# Designing a minibinder against a DUF86 domain-containing protein from Demequina

Target sequence: MTRTEAERLGDARLHLATALEYGQHAPLEQVHLDAICMRIAAGIEALNGLSPTSRHALFGASWAAMWGMRNRIAHTYARVEREVVVATLRDDTPPLVAALDRTLEGPRKP

Starting binder: MSNLEKALEIVKKLEEADEIDPGELKKELKEEAKELQNDEPDPVFVLVAKVDENTLVVQVFGADSEEDKTFRITRKKKKN

Here is the predicted structure of the unmutated complex.
Amino acid sequence: MTRTEAERLGDARLHLATALEYGQHAPLEQVHLDAICMRIAAGIEALNGLSPTSRHALFGASWAAMWGMRNRIAHTYARVEREVVVATLRDDTPPLVAALDRTLEGPRKP
Amino acid sequence: MSNLEKALEIVKKLEEADEIDPGELKKELKEEAKELQNDEPDPVFVLVAKVDENTLVVQVFGADSEEDKTFRITRKKKKN
């Protein structure tokens, strides 16, 4: 893993973990959803800088859907739906962060 | 057939397969739509969100945001 890839992974992890922290607020108001969306989009955009091989190894079939979410946020924010954001944060973001953590920690086998 | 129309056909086909639970349906939608999202001349995106135990929201949109469709797929399994 190159230094630049490690930096991209770290940037993505920070953004996505921050989105998860914001999502723990109760109740979630529009300002929280906006911040969550910004962080999700920034995290996915950082991952777009990875090689296609690295992206496929980390995300497989999920990458296209995540990139679609980033495009919706970046280009058509008026059509981003609250319940889709909440579901993405709840269901798709934690596995992403876990995958990033495993990759950033490197192999643990002796 | 446009990639948007192909994506809509995939969603409608899977909507009719009512034996598949929402979590598995989400996975199948992402897999079947993957190839359409890799078509650079006419990319289409399929965003899938499980919004509750029995319901998916699926948004299908092309690079031109004027063309989008939203599906709400509900699985009404019996709860004994």
């Amino acid at each position: 893993m190159t230094r630049t890839e490690a930096e991209r992974l770290g940037d993505a992890r920070l953004h996505l973990a921050t989105a998860l922290e914001y999502g723990q607020h109760a109740p979630l108001e529009q300002v929280h959803l906006d911040a969550i969306c910004m962080r999700i989009a920034a995290g996915i955009e950082a991952l777009n800088g990875l090689s296609p091989t690295s992206r496929h190894a980390l995300f497989g079939a999920s990458w296209a859907a995540m990139w679609g979410m980033r495009n919706r946020i970046a280009h058509t924010y008026a059509r981003v739906e609250r319940e889709v954001v909440v579901a993405t944060l709840r269901d798709d973001t934690p596995p992403l962060v876990a995958a990033l953590d495993r990759t950033l920690e490197g192999p643990r086998k002796p | 057939m446009s990639n948007l129309e192909k994506a809509l056909e995939i969603v409608k086909k899977l909507e009719e397969a009512d034996e598949i639970d929402p979590g598995e349906l989400k996975k199948e939608l992402k897999e079947e739509a993957k190839e359409l999202q890799n078509d650079e001349p006419d990319p289409v995106f399929v965003l899938v969100a499980k919004v509750d135990e029995n319901t998916l929201v699926v948004q299908v949109f092309g690079a031109d945001s004027e063309e989008d469709k939203t599906f709400r797929i509900t699985r009404k399994k019996k709860k004994n």

The structures and effects described here are a model's predictions, plausible but never measured.

## The binder's sheet and loop

The first round made Val51Asp + Phe61Asn. In the binder's sheet, Val51 had rested against target Glu83, and Phe61 against target Gly68 and Arg72. Set against the starting design, the variant's predicted binding was far inferior. No reliable pose emerged, perhaps because an acid now faced Glu83 and a broad ring had become a small amide.

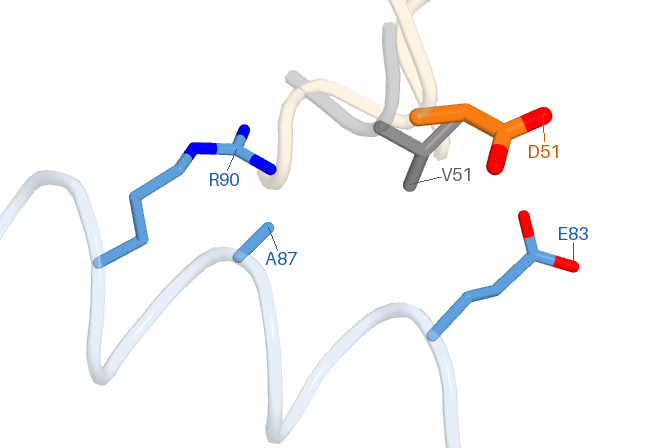
Val51Asp laid onto the earlier pose near target Glu83, Ala87 and Arg90, with the old side chain gray, the new one orange and target residues blue. These views use one predicted model apiece and draw its polar contacts as dashes; the text counts only contacts that most of the models share.

Next came Glu66Asp + Asp68Val, in a binder loop. Glu66 had no lasting contact, while Asp68 formed salt bridges with target Arg72 and Arg79. The computed call was much weakened binding. The model could not place the variant, probably because valine offers those arginines no countercharge.

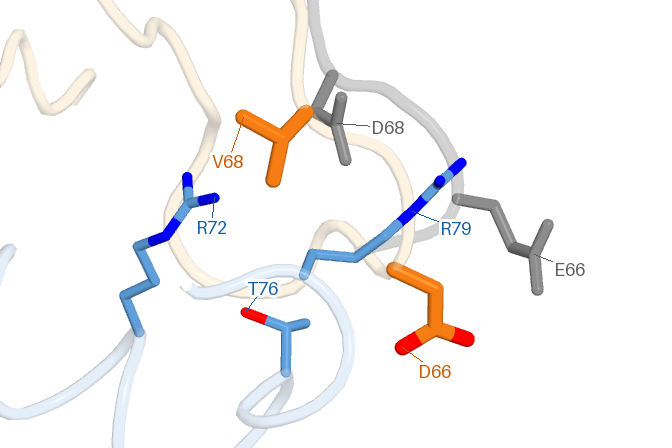
Glu66Asp + Asp68Val with target Arg72, Thr76 and Arg79.

Lys50Pro + Phe61Asp changed a first-strand residue with a backbone hydrogen bond to target Arg90, along with the ring lying on target Gly68 and Arg72. As modeled, it severely impaired binding. The pose became uncertain. Proline lacks an amide hydrogen and distorts strands, while aspartate cannot cover the ring's surface, so either could have been responsible.

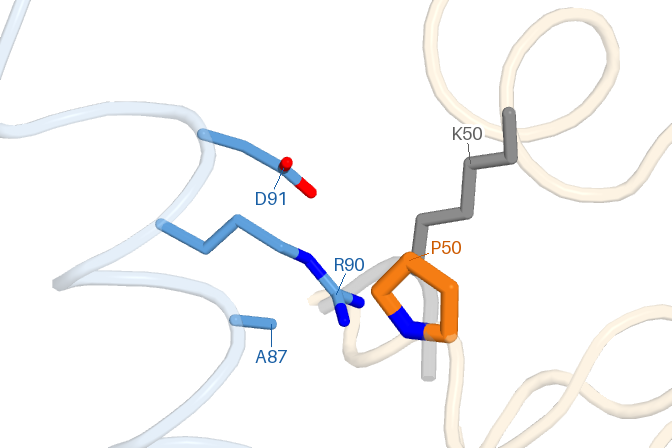
Lys50Pro with target Ala87, Arg90 and Asp91.

In Ala49Pro + Gln59His, the first-strand alanine had sat against target Val84, and the second-strand glutamine had only grazed target Arg72, Arg79, Glu81 and Val84. Predicted affinity weakened sharply, leaving the starting sequence as the working design. No convincing complex formed; a proline disrupting the strand was my main suspect.

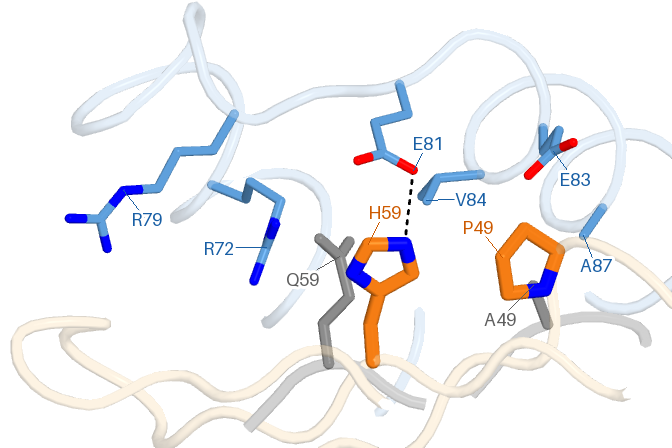
Ala49Pro + Gln59His with target Arg72, Arg79, Glu81, Glu83, Val84 and Ala87.

## The binder's helices and position 61

Leu8Ile + Lys34Ala moved to the binder's helices. Leu8, in the first, had no steady hold on the target; Lys34, in the second, leaned on target Ala61. The pair seemed to enhance predicted affinity and became the working design. Ile8 likewise made no steady contact, and Ala34 still met Ala61, so the contacts did not explain the gain. Alanine may simply suit a helix facing a small nonpolar patch.

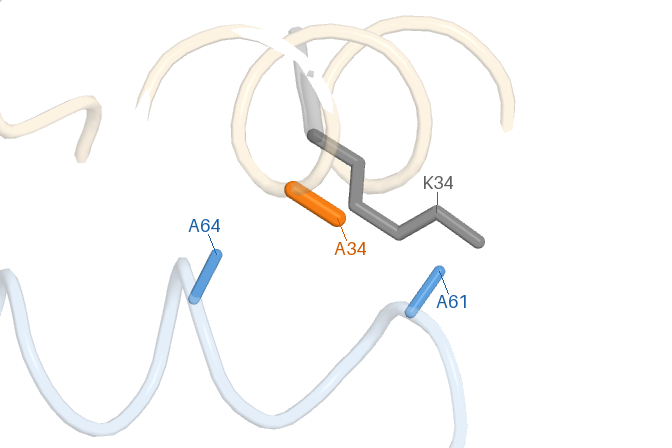
Lys34Ala with target Ala61 and Ala64.

Gln59Met + Phe61Tyr altered two second-strand neighbors, one skimming target Arg72, Arg79 and Glu81, the other covering target Gly68 and Arg72. The predicted outcome was a loss of affinity. Met59 contacted target Met69, Arg72 and Val84, while Tyr61 spread over target Ala65, Gly68, Met69 and Arg72 and hydrogen-bonded to the Ala65 backbone. Binder Leu47 shifted from target Arg72 to Val84, and binder Gln37 and Ser65 lost their backbone bond to target Ala64 and contact with target Thr76, respectively. The local gains apparently cost the wider fit.

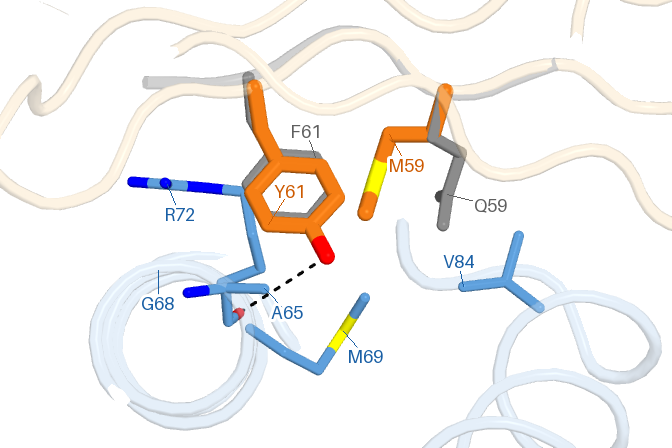
Gln59Met + Phe61Tyr with target Ala65, Gly68, Met69, Arg72 and Val84, the old binder laid onto the new pose.

Lys26Gln + Phe61Leu replaced the second helix's salt bridge partner for target Asp92 and the ring over target Gly68 and Arg72. Against the working design, computed binding was greatly inferior. There was no trustworthy pose. Glutamine lacks the charge and leucine the flat face, and either loss could have mattered.

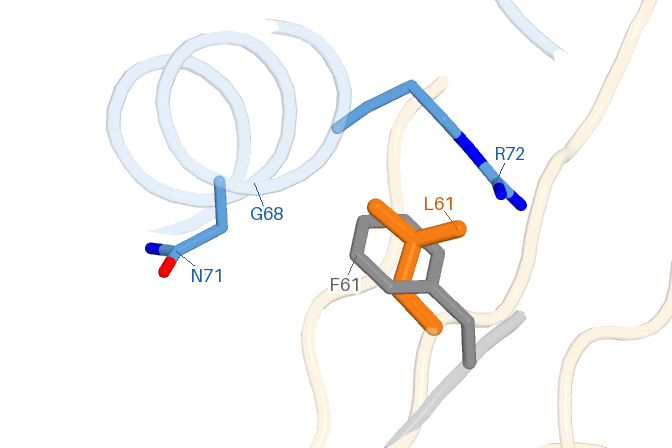
Phe61Leu laid onto the earlier pose near target Gly68, Asn71 and Arg72.

Phe61Tyr + Asp68Asn changed that same ring and the loop acid bridging target Arg72 and Arg79. Binding was predicted to be drastically weakened. The variant found no settled pose. Since Tyr61 had docked before, suspicion fell on Asn68, which keeps aspartate's shape without its charge.

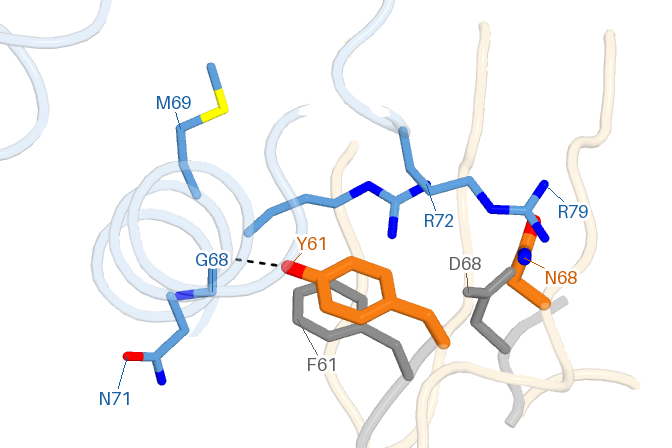
Phe61Tyr + Asp68Asn with target Gly68, Met69, Asn71, Arg72 and Arg79.

Val51Thr + Phe61Tyr added a hydroxyl to each of the side chains touching target Glu83 and target Gly68 and Arg72. In the model this impaired binding, so the working design stood. Both residues kept those contacts and Tyr61 hydrogen-bonded to the target's Gly68 backbone, but binder Ser65 again left target Thr76. The new bond may not have repaid the cost of taking hydroxyls out of water.

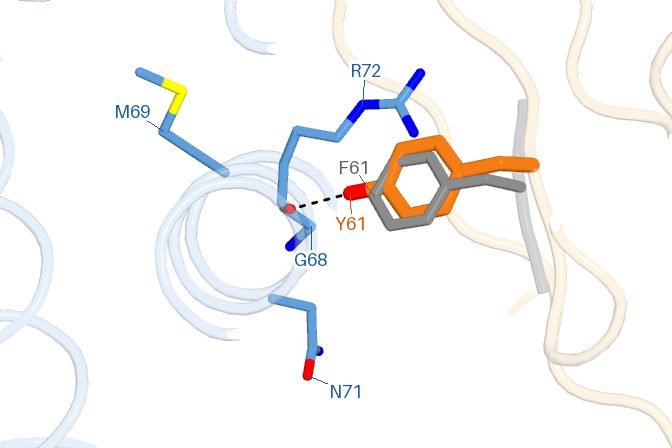
Phe61Tyr with target Gly68, Met69, Asn71 and Arg72.

## The binder's first strand and second helix

Val48Leu + Lys50Met concerned a strand valine without steady target contact and the lysine whose backbone bonded to target Arg90. Predicted affinity improved, and both mutations were carried forward. Leu48 brushed target Ala65 and Asp92, and Met50 kept the backbone bond. Binder Leu47 gained contact with target Val84 and binder Gln59 a hydrogen bond to target Arg72, although binder Lys30 stopped resting on target Ala65. Removing a positive charge near Arg90 may have helped, as may leucine's longer reach.

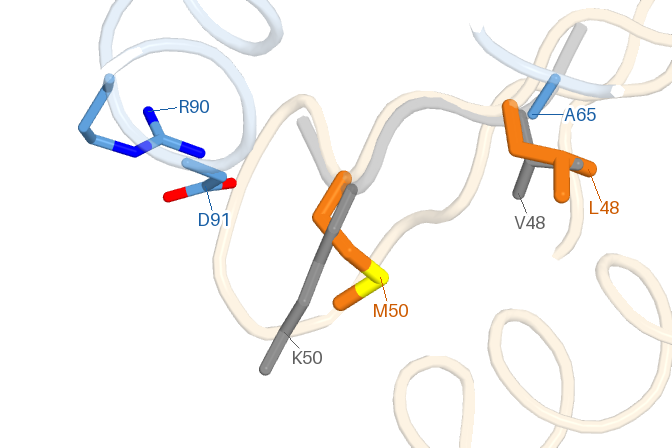
Val48Leu + Lys50Met with target Ala65, Arg90 and Asp91.

Lys26Tyr + Lys30Asp removed two lysines from the second helix, one salt-bridged to target Asp92 and one hydrogen-bonded to target Ser62. This seemed to diminish computed affinity greatly. Tyr26 found no steady partner, and Asp30 only skimmed target Ala61, Ser62 and Ala65. Both polar links had gone, suggesting that this edge favors long, positive side chains.

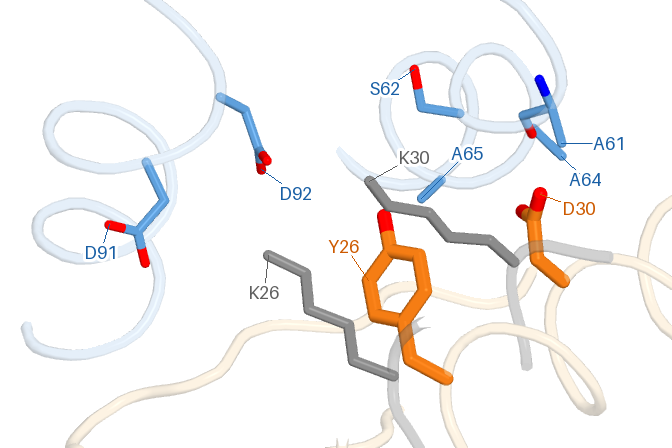
Lys26Tyr + Lys30Asp with target Ala61, Ser62, Ala64, Ala65, Asp91 and Asp92.

Phe45Met + Leu47Gln returned to the first strand, where Phe45 lay on target Trp67, Gly68 and Asn71, and Leu47 on target Met69, Arg72 and Val84. The prediction was a large loss of affinity. No dependable pose remained. A polar glutamine against the greasy Met69 and Val84 was a plausible cause, though Met45 could have contributed.

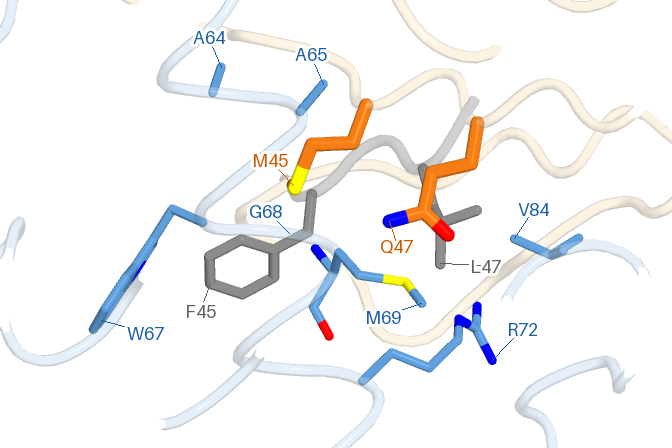
Phe45Met + Leu47Gln with target Ala64, Ala65, Trp67, Gly68, Met69, Arg72 and Val84.

Ala33Ile + Gln37Tyr enlarged two second-helix residues. Ala33 had just reached target Ala64, while Gln37 sat against it and hydrogen-bonded to its backbone. Modeled binding was inferior to the working design's. Neither replacement held a contact, and the links from binder Leu47 to target Val84 and binder Gln59 to target Arg72 disappeared. The added bulk may have nudged the binder out of position.

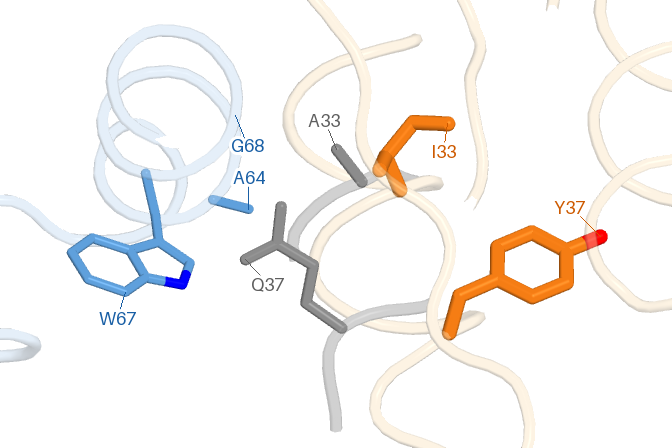
Ala33Ile + Gln37Tyr with target Ala64, Trp67 and Gly68.

Phe45Asn + Leu47Val shrank the strand residues covering target Trp67, Gly68 and Asn71, and target Met69, Arg72 and Val84. The computed call was improved binding, and this became the working design. Asn45 retained Gly68 and Asn71, adding a hydrogen bond to the latter, while Val47 touched only Met69. Binder Asp68 settled against target Arg79, and binder Phe61 left target Gly68. Pairing two amides while keeping position 47 nonpolar and strand-friendly may have outweighed the lost surface.

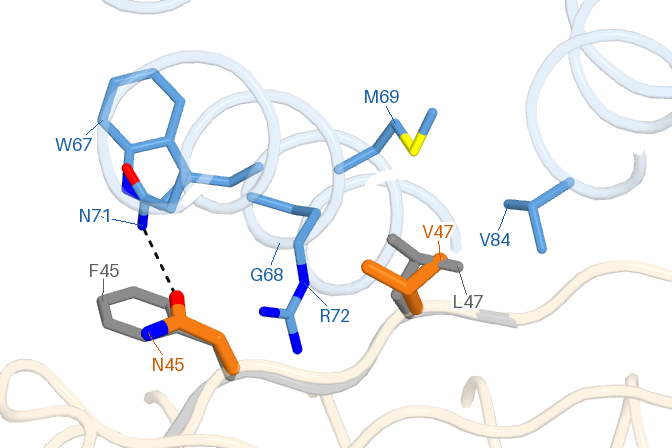
Phe45Asn + Leu47Val with target Trp67, Gly68, Met69, Asn71, Arg72 and Val84.

## Around the target's Arg72

In Leu48Ala + Gln59Glu, the leucine had lightly touched target Ala65 and Asp92, and the glutamine had hydrogen-bonded to target Arg72. The pair appeared to impair binding in the model. Glu59 formed a salt bridge with that arginine, but Ala48 had no steady contact. Binder Gln37 and Val47 gained target Trp67 and Gly68, respectively, while binder Lys30, Ala34 and Val51 lost target Ser62, Ala61 and Val84. The bridge apparently could not offset this shift, and nearby target Glu81 may have repelled the new acid.

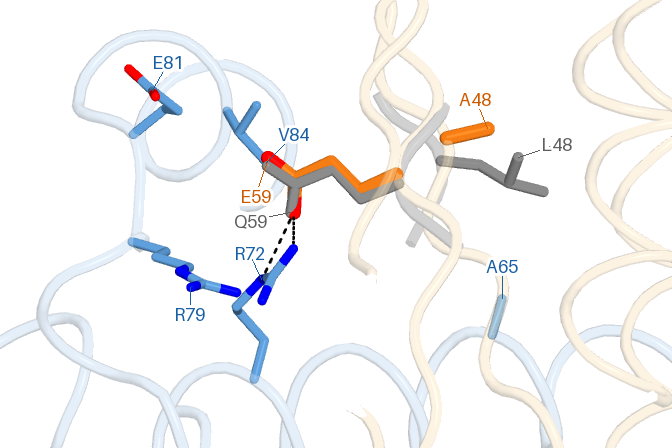
Leu48Ala + Gln59Glu with target Ala65, Arg72, Arg79, Glu81 and Val84.

Val51Phe + Asp68Trp put large rings in place of the valine against target Glu83 and Val84 and the acid between target Arg72 and Arg79. Predicted affinity weakened steeply, and the pair was dropped. The model lost the pose, as with every replacement of Asp68, though crowding at position 51 could also have contributed.

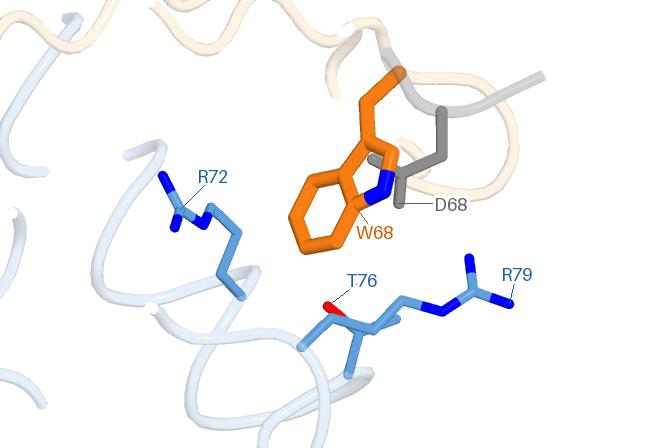
Asp68Trp with target Arg72, Thr76 and Arg79.

## What the target wants

The best design carried Leu8Ile + Lys34Ala + Phe45Asn + Leu47Val + Val48Leu + Lys50Met. Its predicted binding was far better than the start's, with a confidently modeled interface.

Final binder: MSNLEKAIEIVKKLEEADEIDPGELKKELKEEAAELQNDEPDPVNVVLAMVDENTLVVQVFGADSEEDKTFRITRKKKKN

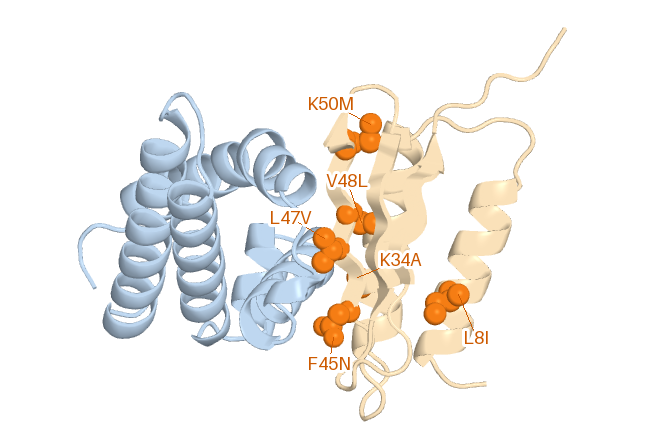
The final complex, with the target pale blue, the binder pale orange and side chains that differ from the start as orange spheres.

Because mutations came in pairs, preferences at single positions are inferences. The predictions most consistently favor keeping binder Asp68, charged and facing target Arg72 and Arg79, and binder Phe61, lying against target Asn71 and Arg72. They also support binder Lys26 opposite target Asp92 and binder Lys30 by target Ser62. The binder's own Arg72, never mutated, bridged target Glu81 and Glu83.

In the binder's sheet, the predictions favor compact nonpolar side chains: Val47 on target Met69, and Ala49, Val51 and the unvaried Val57 around target Val84. Leu48 and Met50 suit the neighboring sites, with the backbone bond from position 50 to target Arg90 intact. Neutral amides fit at binder positions 45 and 59, bonding to target Asn71 and Arg72. On the second helix, Ala34 and Gln37 suit target Ala61 and Ala64.

The predictions argue against prolines in the first strand, losing the charge at binder position 26 or 68, polar side chains at 47 or 51, and extra bulk at 33, 37 or 51. A new hydrogen bond or salt bridge did not guarantee better predicted binding, particularly when contacts elsewhere slipped.